The target was a DUF2314 domain-containing protein from Flavobacteriales, possibly a single domain of the full protein, and the binder was a nanobody (VHH) of 113 residues.

Target sequence: MKKTIIFAFLGLIILGSCKDSRENAVDAYKAVDKQKQEEIILDSLGQVANSSFADFRKAFAEQKEGTSNFFVKEKYVNDANREEHLWIRDITAKGDTLYGVVDSKPRVTNKVKHNDTIVIDPARISDWMYYDNGKLVGGFSLRYERSKLSVEEQKEFDEKYNVSFE

Starting nanobody: DVQLVESGGGLVQPGGSLRLSCAASESITMFDSMAWYRQGPGEQRELVAVIRMFGSIDYADSVKGRFTISRDNAKNMVYLLMSNLRPEDTAVYYCNRGSKGPWGQGTQVTVSS

Here is the predicted structure of the unmutated complex.
Amino acid sequence: MKKTIIFAFLGLIILGSCKDSRENAVDAYKAVDKQKQEEIILDSLGQVANSSFADFRKAFAEQKEGTSNFFVKEKYVNDANREEHLWIRDITAKGDTLYGVVDSKPRVTNKVKHNDTIVIDPARISDWMYYDNGKLVGGFSLRYERSKLSVEEQKEFDEKYNVSFE
Amino acid sequence: DVQLVESGGGLVQPGGSLRLSCAASESITMFDSMAWYRQGPGEQRELVAVIRMFGSIDYADSVKGRFTISRDNAKNMVYLLMSNLRPEDTAVYYCNRGSKGPWGQGTQVTVSS
């Protein structure tokens, strides 16, 4: 579990010997708590994506008219138990095996690099998505991020991505 | 299949500038990873600049600070602004969605006095 904000604000807590330091320590605790809640939510969404990956496979195999732009997201864990999620594009199949190209630039894992062609590992799936006639299917983590926006910001988001979420 | 047409290349003096354009036949979105590659004589095609899904950008070390990738999704266009050009930038430049084909014809950039 990633504790980056905790490390940044733990220094303030340790150094908190004045009133301003106490207020900074409270802000640090609030930020850490919010980050933990976000991580729990995103992990739950990753499990939903993982358990529903069969739906992605079916859509990809059928590729009905109007479907396109298939993406998956894979979770990687390094030797220090730090997690990282990478988007995979250009999905192809050979038999029952799916392949894709790493789109993200890894910052934690050294197991893959940007633009590597990899075998899609169902156990690593933490999100998936595709277009169906301009409507996004899946994209559980993306939908969560959108849900935190105001109505006006959501409209800008949808225009920026050129996609319907409904 | 997205068709990508590169243009804007030409002959330029060292230190000069060029702006390459890439026209896409289909809509491109912030989910589309778009990139410029180049291939010099007898060399393999190499990544020059990428604007990835959700807008993050990276450059090859050899062009960082001199080249700028951008996109205009409303016009289905991707651009590469090249500044302070050097003879080693001479190559055919290709635009691509993803790292694999199909590749277009490319546009030739020649940096020579």
């Amino acid at each position: 579990m990633k504790k980056t904000i905790i490390f940044a604000f733990l220094g303030l807590i340790i150094l908190g010997s004045c009133k301003d330091s106490r207020e900074n320590a409270v802000d640090a605790y609030k930020a850490v708590d919010k980050q933990k809640q976000e991580e729990i939510i995103l992990d739950s969404l990753g499990q939903v994506a993982n358990s529903s990956f069969a739906d992605f496979r079916k859509a990809f195999a059928e590729q009905k008219e109007g479907t396109s732009n298939f993406f998956v997201k894979e979770k990687y864990v390094n030797d220090a138990n730090r997690e990282e999620h990478l988007w995979i594009r250009d999905i192809t199949a050979k038999g029952d095996t799916l392949y894709g190209v790493v789109d993200s630039k890894p910052r934690v894992t050294n197991k893959v690099k940007h633009n590597d062609t990899i075998v899609i590992d169902p156990a690593r799936i933490s999100d998936w998505m595709y277009y169906d006639n301009g409507k996004l299917v899946g994209g559980f983590s993306l939908r969560y991020e959108r849900s935190k926006l105001s109505v006006e910001e959501q409209k800008e988001f949808d225009e920026k991505y050129n996609v319907s979420f409904e | 299949d997205v068709q990508l047409v590169e243009s804007g290349g030409g002959l330029v003096q060292p230190g000069g500038s060029l702006r390459l354009s890439c026209a896409a036949s289909e809509s491109i979105t912030m989910f589309d990873s778009m990139a410029w590659y180049r291939q010099g004589p007898g060399e393999q095609r190499e990544l020059v600049a990428v604007i990835r899904m959700f807008g993050s950008i990276d450059y090859a070390d050899s062009v960082k600070g001199r080249f700028t990738i951008s996109r205009d999704n409303a016009k289905n266009m991707v651009y590469l602004l090249m500044s302070n050009l050097r003879p080693e930038d001479t190559a055919v430049y290709y635009c691509n969605r993803g790292s694999k084909g199909p590749w277009g014809q490319g546009t030739q950039v020649t940096v020579s006095s």

Residues are numbered sequentially along each chain, without an antibody numbering scheme. All structures here came from a model, and all effects on binding were predicted from them rather than measured.

The site combined hydrophobic target residues from strands (F71, W87, M129, Y131) and helices (L142, Y161) with polar neighbours such as R89, D103, K105 and H114. The starting nanobody approached it with CDR1 and CDR2. Each design below made one or two replacements in the incumbent, the best nanobody up to that point, and was compared with it.

## Design 1: M30F

With M30F, the nanobody ranked far worse than the start. Its M30, in CDR1, had rested against the target's K160 and Y161, but the variant could not be placed with confidence. Phenylalanine is a chemically reasonable partner for a tyrosine, so the old contacts did not explain the loss.

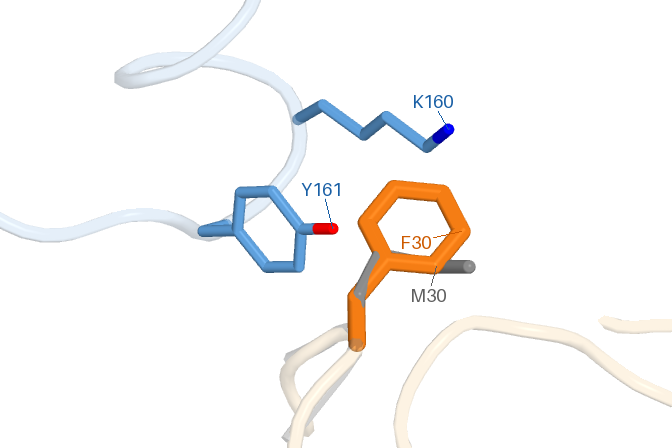
M30F laid onto the earlier pose beside target K160 and Y161, with the old side chain gray, the new one orange and target residues blue. Throughout, dashed lines are the polar contacts of just the one model drawn; the text goes by what most predictions agree on, which may be fewer bonds.

## Design 2: F31M+I57T

Predicted affinity decreased sharply with F31M+I57T. The binder's F31, in CDR1, had sat among target F71, M129, Y131, L142, Y161 and V163, while I57, in CDR2, had no steady partner. No reliable pose emerged. Losing the well-surrounded ring was the likelier cause, though this pair could not separate the replacements.

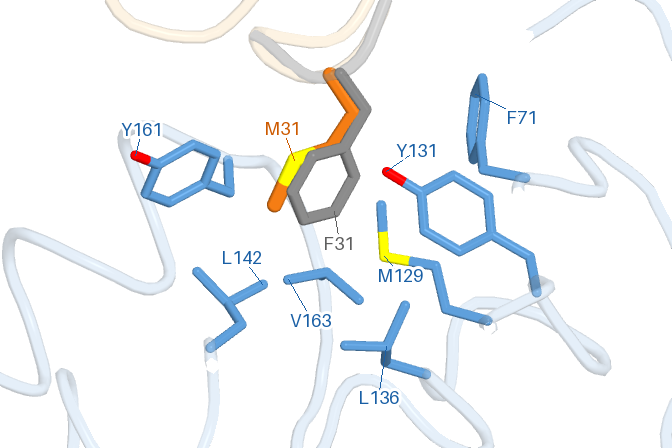
F31M laid onto the earlier pose among target F71, M129, Y131, L136, L142, Y161 and V163.

## Design 3: S33R

S33R was predicted to bind far worse. The binder's S33, in CDR1, had formed a hydrogen bond with target D103, and with arginine the model found no convincing pose. Arginine can pair with aspartate, but a nearby opposite charge was evidently not enough in this nanobody.

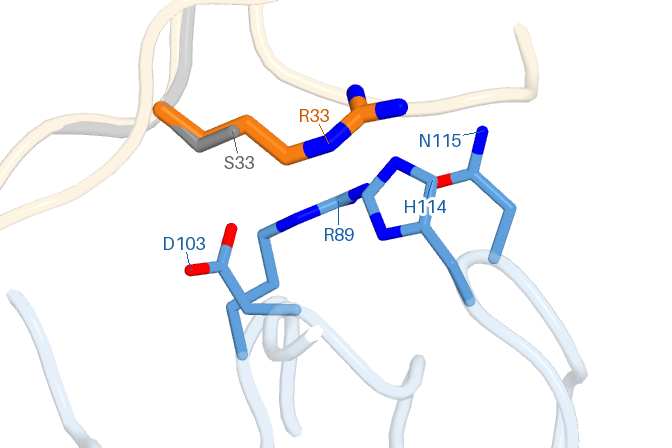
S33R laid onto the earlier pose near target R89, D103, H114 and N115.

## Design 4: F31M

F31M alone left the nanobody much less likely to bind, by the model. The pose was again uncertain, so design 2 had not needed I57T to fail. The starting arrangement appeared to depend on the ring that met target F71, M129, Y131 and their neighbours. The start remained the incumbent.

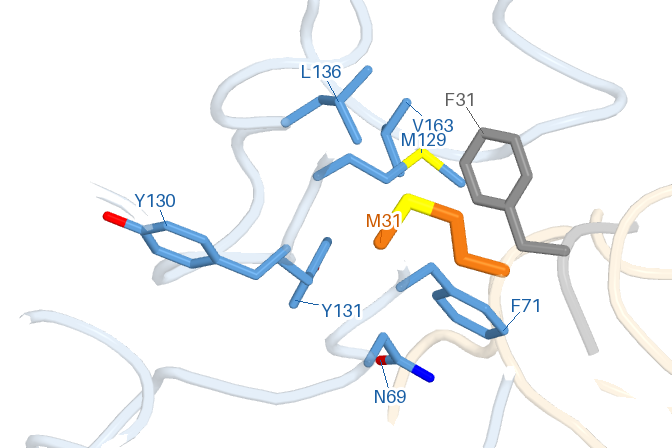
F31M with target N69, F71, M129, Y130, Y131, L136 and V163.

## Design 5: R52S

Predicted affinity increased with R52S, which became the incumbent. The binder's R52, in CDR2, had lain against target D103, S104, K105 and H114. Serine kept contact with D103 and S104 and added a hydrogen bond to the D103 backbone, so a short hydroxyl side chain seemed to suit this spot better than a long cation beside a lysine.

Elsewhere, the binder's D58 switched its salt bridge from target K105 to R107, and the binder's K64 came close to the like-charged K105.

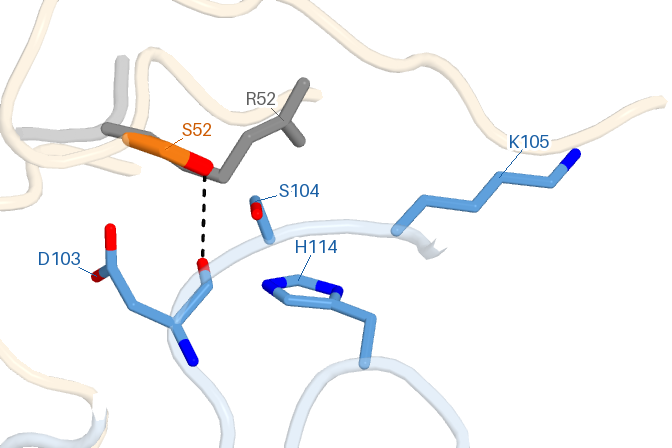
R52S beside target D103, S104, K105 and H114.

## Design 6: S52G+F54L

The CDR2 pair S52G+F54L ranked worse. Glycine lost the serine's hydrogen bond and only grazed target D103. The binder's F54 had touched target W87, M129, L142 and Y161, whereas leucine reached just W87. The salt bridge from binder D58 to target R107 also disappeared. Both replacements thinned the interface, and either could have been responsible.

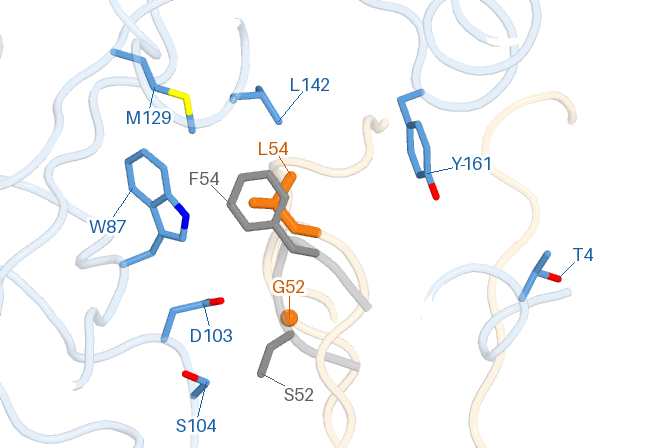
S52G+F54L with target residues including W87, D103, S104, M129, L142 and Y161.

## Design 7: G98L

G98L brought a large decrease in predicted affinity. The binder's G98, in CDR3, had only brushed target R89 and D90, and the leucine variant had no dependable pose. A greasy side chain may have been unwelcome beside those charges, or the loop may have needed glycine's flexibility.

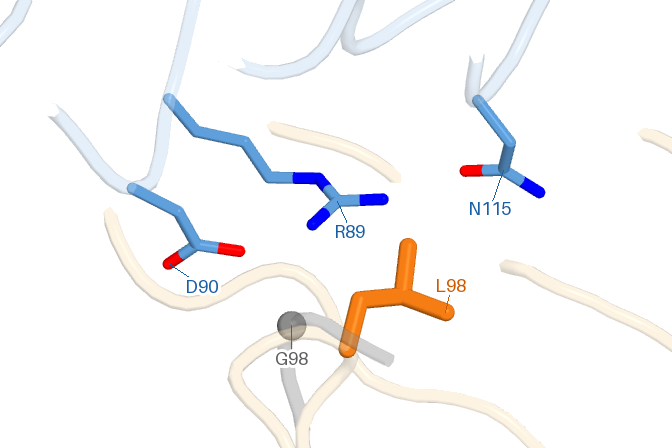
G98L near target R89, D90 and N115.

## Design 8: S33I+S56D

By the model, S33I+S56D was far less likely to bind. The binder's S33 had touched target R89 and hydrogen-bonded to D103, while S56, in CDR2, had made glancing contact with R107. Isoleucine's side chain cannot form that hydrogen bond, but with no trustworthy pose and a second replacement, the cause stayed open.

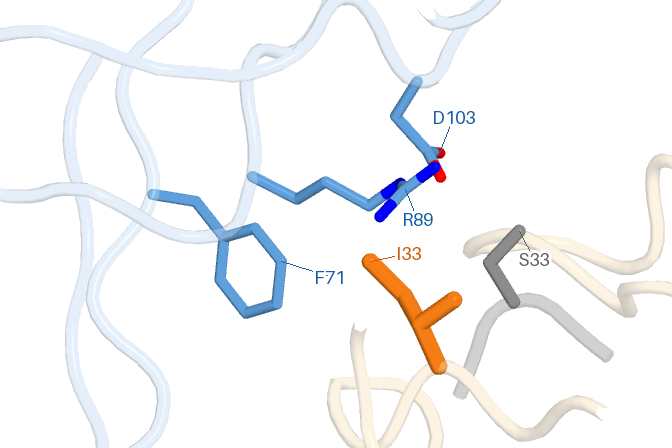
S33I with target F71, R89 and D103.

## Design 9: S33Y

S33Y was predicted to bind worse. Tyrosine still leaned on target R89, but its hydrogen bonds went to H114 and N115 instead of D103, and the binder's D58 lost its salt bridge to R107. The new bonds apparently did not repay those losses, and the R52S nanobody stayed the incumbent.

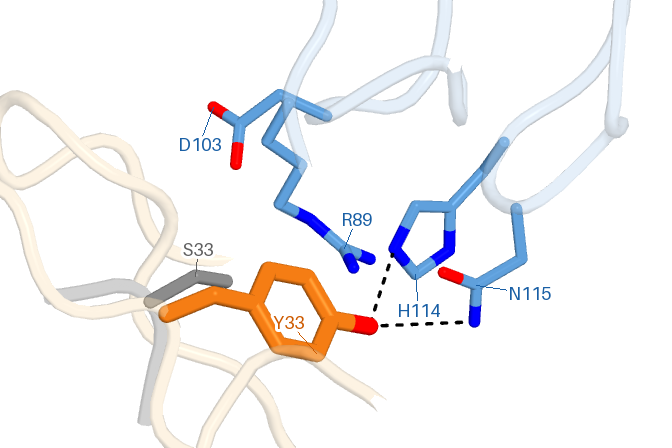
S33Y among target R89, D103, H114 and N115.

## Design 10: F31M+M53L

F31M+M53L ranked better and was carried forward alongside R52S. Methionine at binder position 31 kept target F71 and M129 but gave up L136, Y161 and V163. Leucine at position 53, in CDR2, kept F71 and D103, including a hydrogen bond from its own backbone to D103, but lost W87.

These sparser contacts did not explain the gain. F31M had been very costly in the starting nanobody, so its effect seemed to depend on M53L, R52S or both.

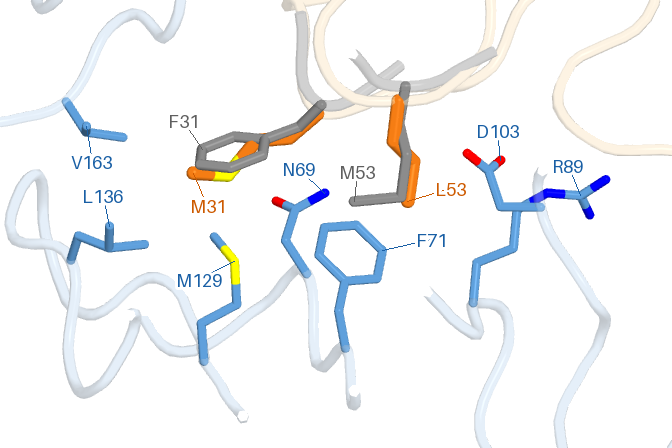
F31M+M53L with target N69, F71, R89, D103, M129, L136 and V163.

## Design 11: M30D+F54Y

Predicted affinity decreased steeply for M30D+F54Y. The binder's M30 had lain along target K160 and Y161, and F54 against W87, M129, L142 and Y161. The model could not settle on a pose. Each replacement put a polar group near hydrophobic surface, and either might have paid for shedding water there.

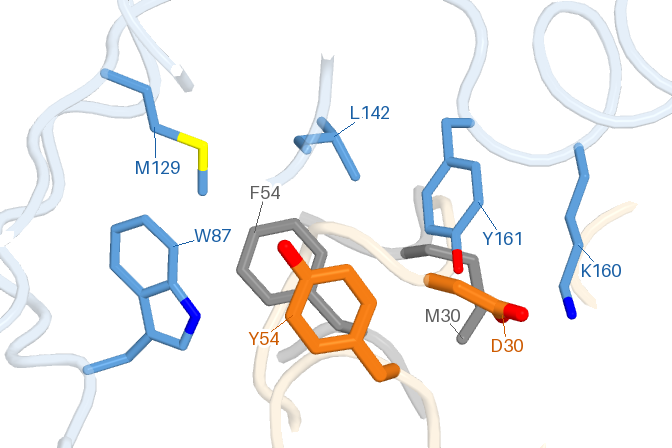
M30D+F54Y with target W87, M129, L142, K160 and Y161.

## Design 12: M30E+L53N

M30E+L53N ranked far worse, with no credible pose. Glutamate at binder position 30 might have paired with target K160, yet it also replaced a nonpolar neighbour of Y161. Asparagine removed the leucine that had touched F71 and D103. Lost hydrophobic contact was a plausible cause at either position.

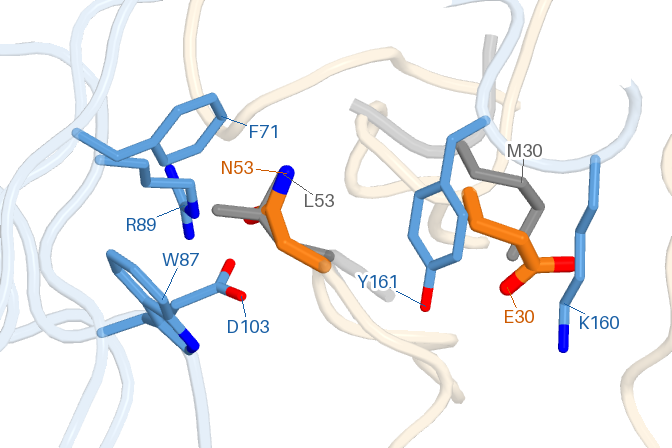
M30E+L53N with target F71, W87, R89, D103, K160 and Y161.

## Design 13: M30F+S33R

M30F+S33R was predicted to bind far better and became the incumbent. The pose shifted. Where the binder's M30 had met only target K160 and Y161, F30 nestled among M129, L136, L142, Y161 and V163 and made a backbone-to-backbone hydrogen bond with Y161. Nearby, the backbone of binder I28 bonded to target N162, and binder T29 gained Y131 and V163.

The binder's R33 lay against target R89, a like charge, and the old hydrogen bond to D103 was gone. Binder Y37 also lost its bond to target N115, V50 its contact with H114, and S52 its bond to the D103 backbone.

Each replacement had ranked far worse alone in the starting nanobody. One reading was that F30 now took hydrophobic surface vacated by F31, but neither replacement was tested singly in this background, so the credit belonged to the pair.

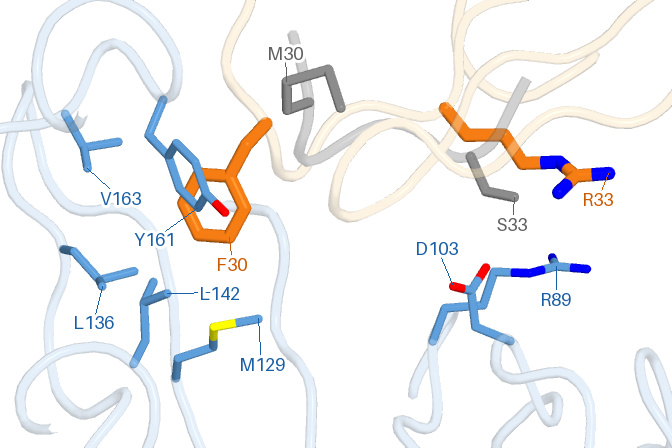
M30F+S33R with target R89, D103, M129, L136, L142, Y161 and V163.

## Design 14: G55D+I57T

G55D+I57T left predicted affinity essentially unchanged, and the incumbent was kept. In CDR2, the binder's G55 had had no steady partner, and aspartate only skimmed target K160. Threonine at position 57 preserved the hydrogen bond to target K105, as expected for a bond made by the binder's backbone.

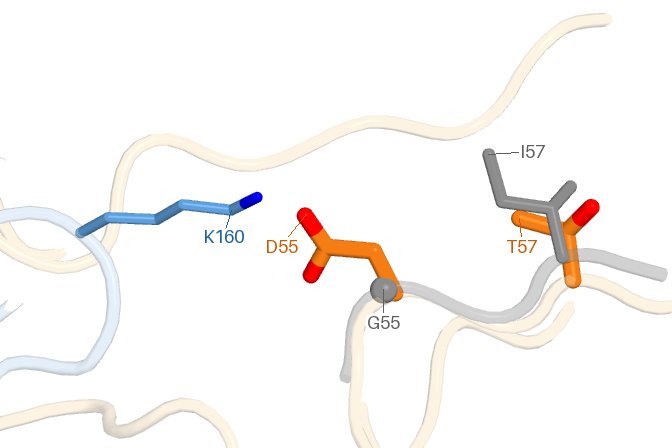
G55D+I57T shown with target K160.

## Design 15: S52Q+L53F

The model made S52Q+L53F much less likely to bind. In the incumbent, the binder's S52 had hardly reached target D103, while L53 had fitted against F71, W87 and M129. Both replacements added bulk, so crowding was possible, but the pose was too uncertain to show it.

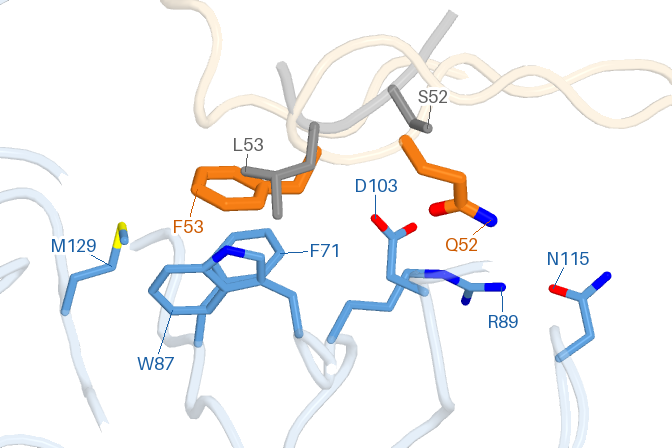
S52Q+L53F with target F71, W87, R89, D103, N115 and M129.

## Design 16: L53Q+F54Y

L53Q+F54Y was predicted to bind far worse and yielded no reliable pose. The binder's L53 and F54 had together covered target F71, W87, M129, L142 and Y161. An amide and a hydroxyl probably suited this oily surface poorly, echoing designs 11 and 12, though neither was tested alone.

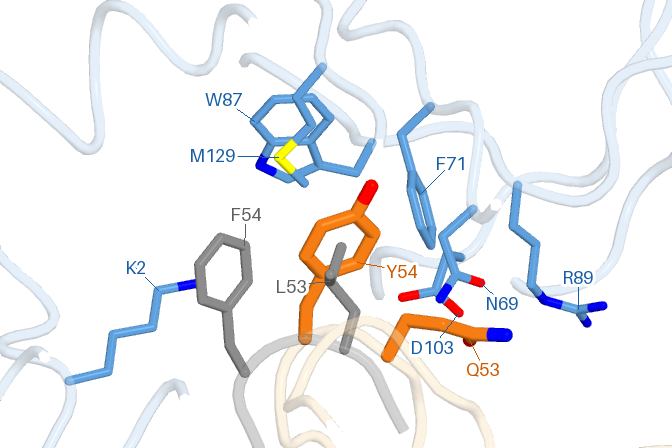
L53Q+F54Y laid onto the earlier pose near target residues including N69, F71, W87, R89, D103 and M129.

## Design 17: I28L+S56V

I28L+S56V ranked far worse. The pose moved: the binder's I28, in CDR1, had bonded through its backbone to target N162, whereas L28 merely grazed H114. Position 56 went from brushing K105 to resting on Y131. The binder's F54 gained target M129, but its framework residue N73 lost contact with N162. Losing the hold on N162 may have outweighed the new contacts.

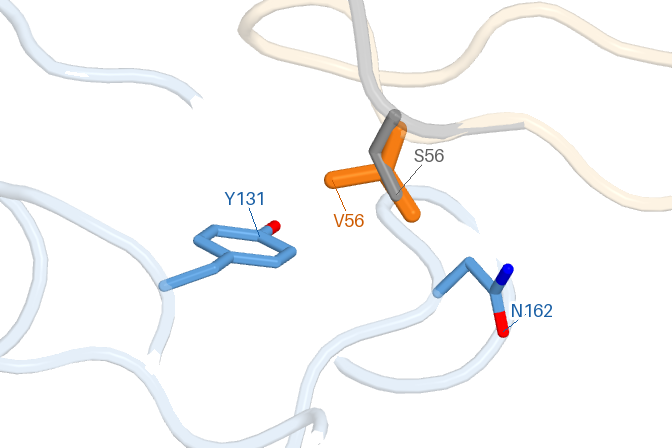
S56V with target Y131 and N162, the old binder laid onto the new pose.

## Design 18: R33N+I57V

Predicted affinity decreased greatly with R33N+I57V, and the pose was unresolved. The binder's R33 had lain against target R89, and I57 had bonded to K105 through its backbone. Since position 57 had accepted threonine in design 14, R33N was the stronger suspect. Arginines can stack despite their shared charge, and asparagine may have been too short to substitute.

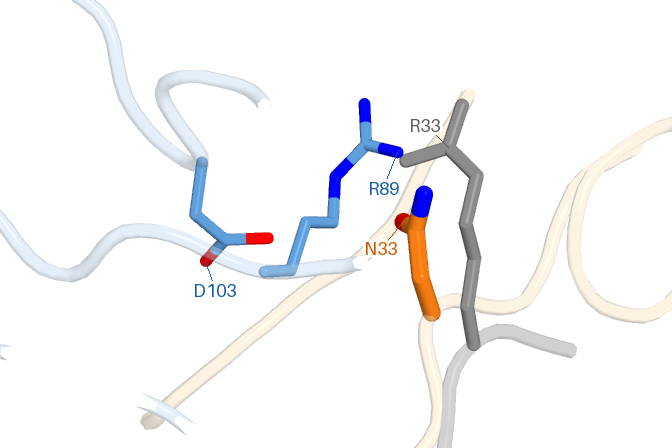
R33N beside target R89 and D103.

## What the predictions favor

The best nanobody overall was design 13, carrying M30F+F31M+S33R+R52S+M53L. It ranked far better than the start, and its modelled interface was confident.

Final nanobody: DVQLVESGGGLVQPGGSLRLSCAASESITFMDRMAWYRQGPGEQRELVAVISLFGSIDYADSVKGRFTISRDNAKNMVYLLMSNLRPEDTAVYYCNRGSKGPWGQGTQVTVSS

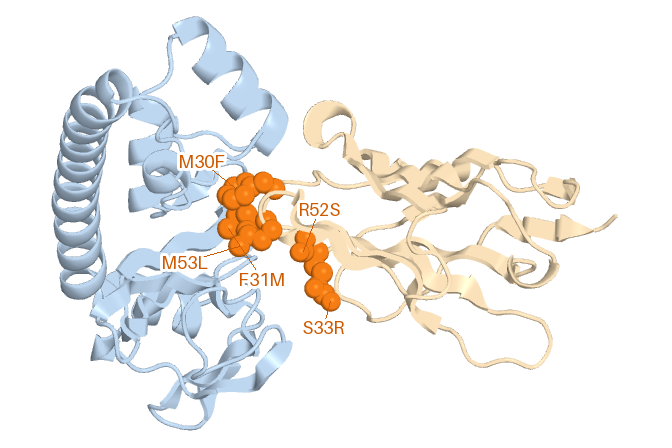
The final complex, with the target pale blue, the binder pale orange and side chains that differ from the start as orange spheres.

The predictions favored hydrophobic side chains at binder positions 30, 31, 53 and 54. An aromatic F30 met the target patch around L136, L142 and Y161, and a flexible M31 spanned N69, F71, M129, Y130, Y131 and L136. L53 and F54 covered F71, W87 and their neighbours.

Polar contacts ringed this core. The binder's I28 backbone and N73 held target N162, D32 bonded to N69, the I57 backbone bonded to K105, and D58 engaged K105 and H114. Serine was preferred to arginine at position 52. Arginine at 33 was favored only together with F30, M31, S52 and L53, a reminder that a replacement rejected in one background can serve in another.

The predictions argued against leucine at position 98 and, less firmly because those replacements came in pairs, against acids at 30, amides at 53, extra bulk at 52 and 53, and leucine or tyrosine at 54. Above all, they favored keeping the hydrophobic core nonpolar and the hold on target N162 intact.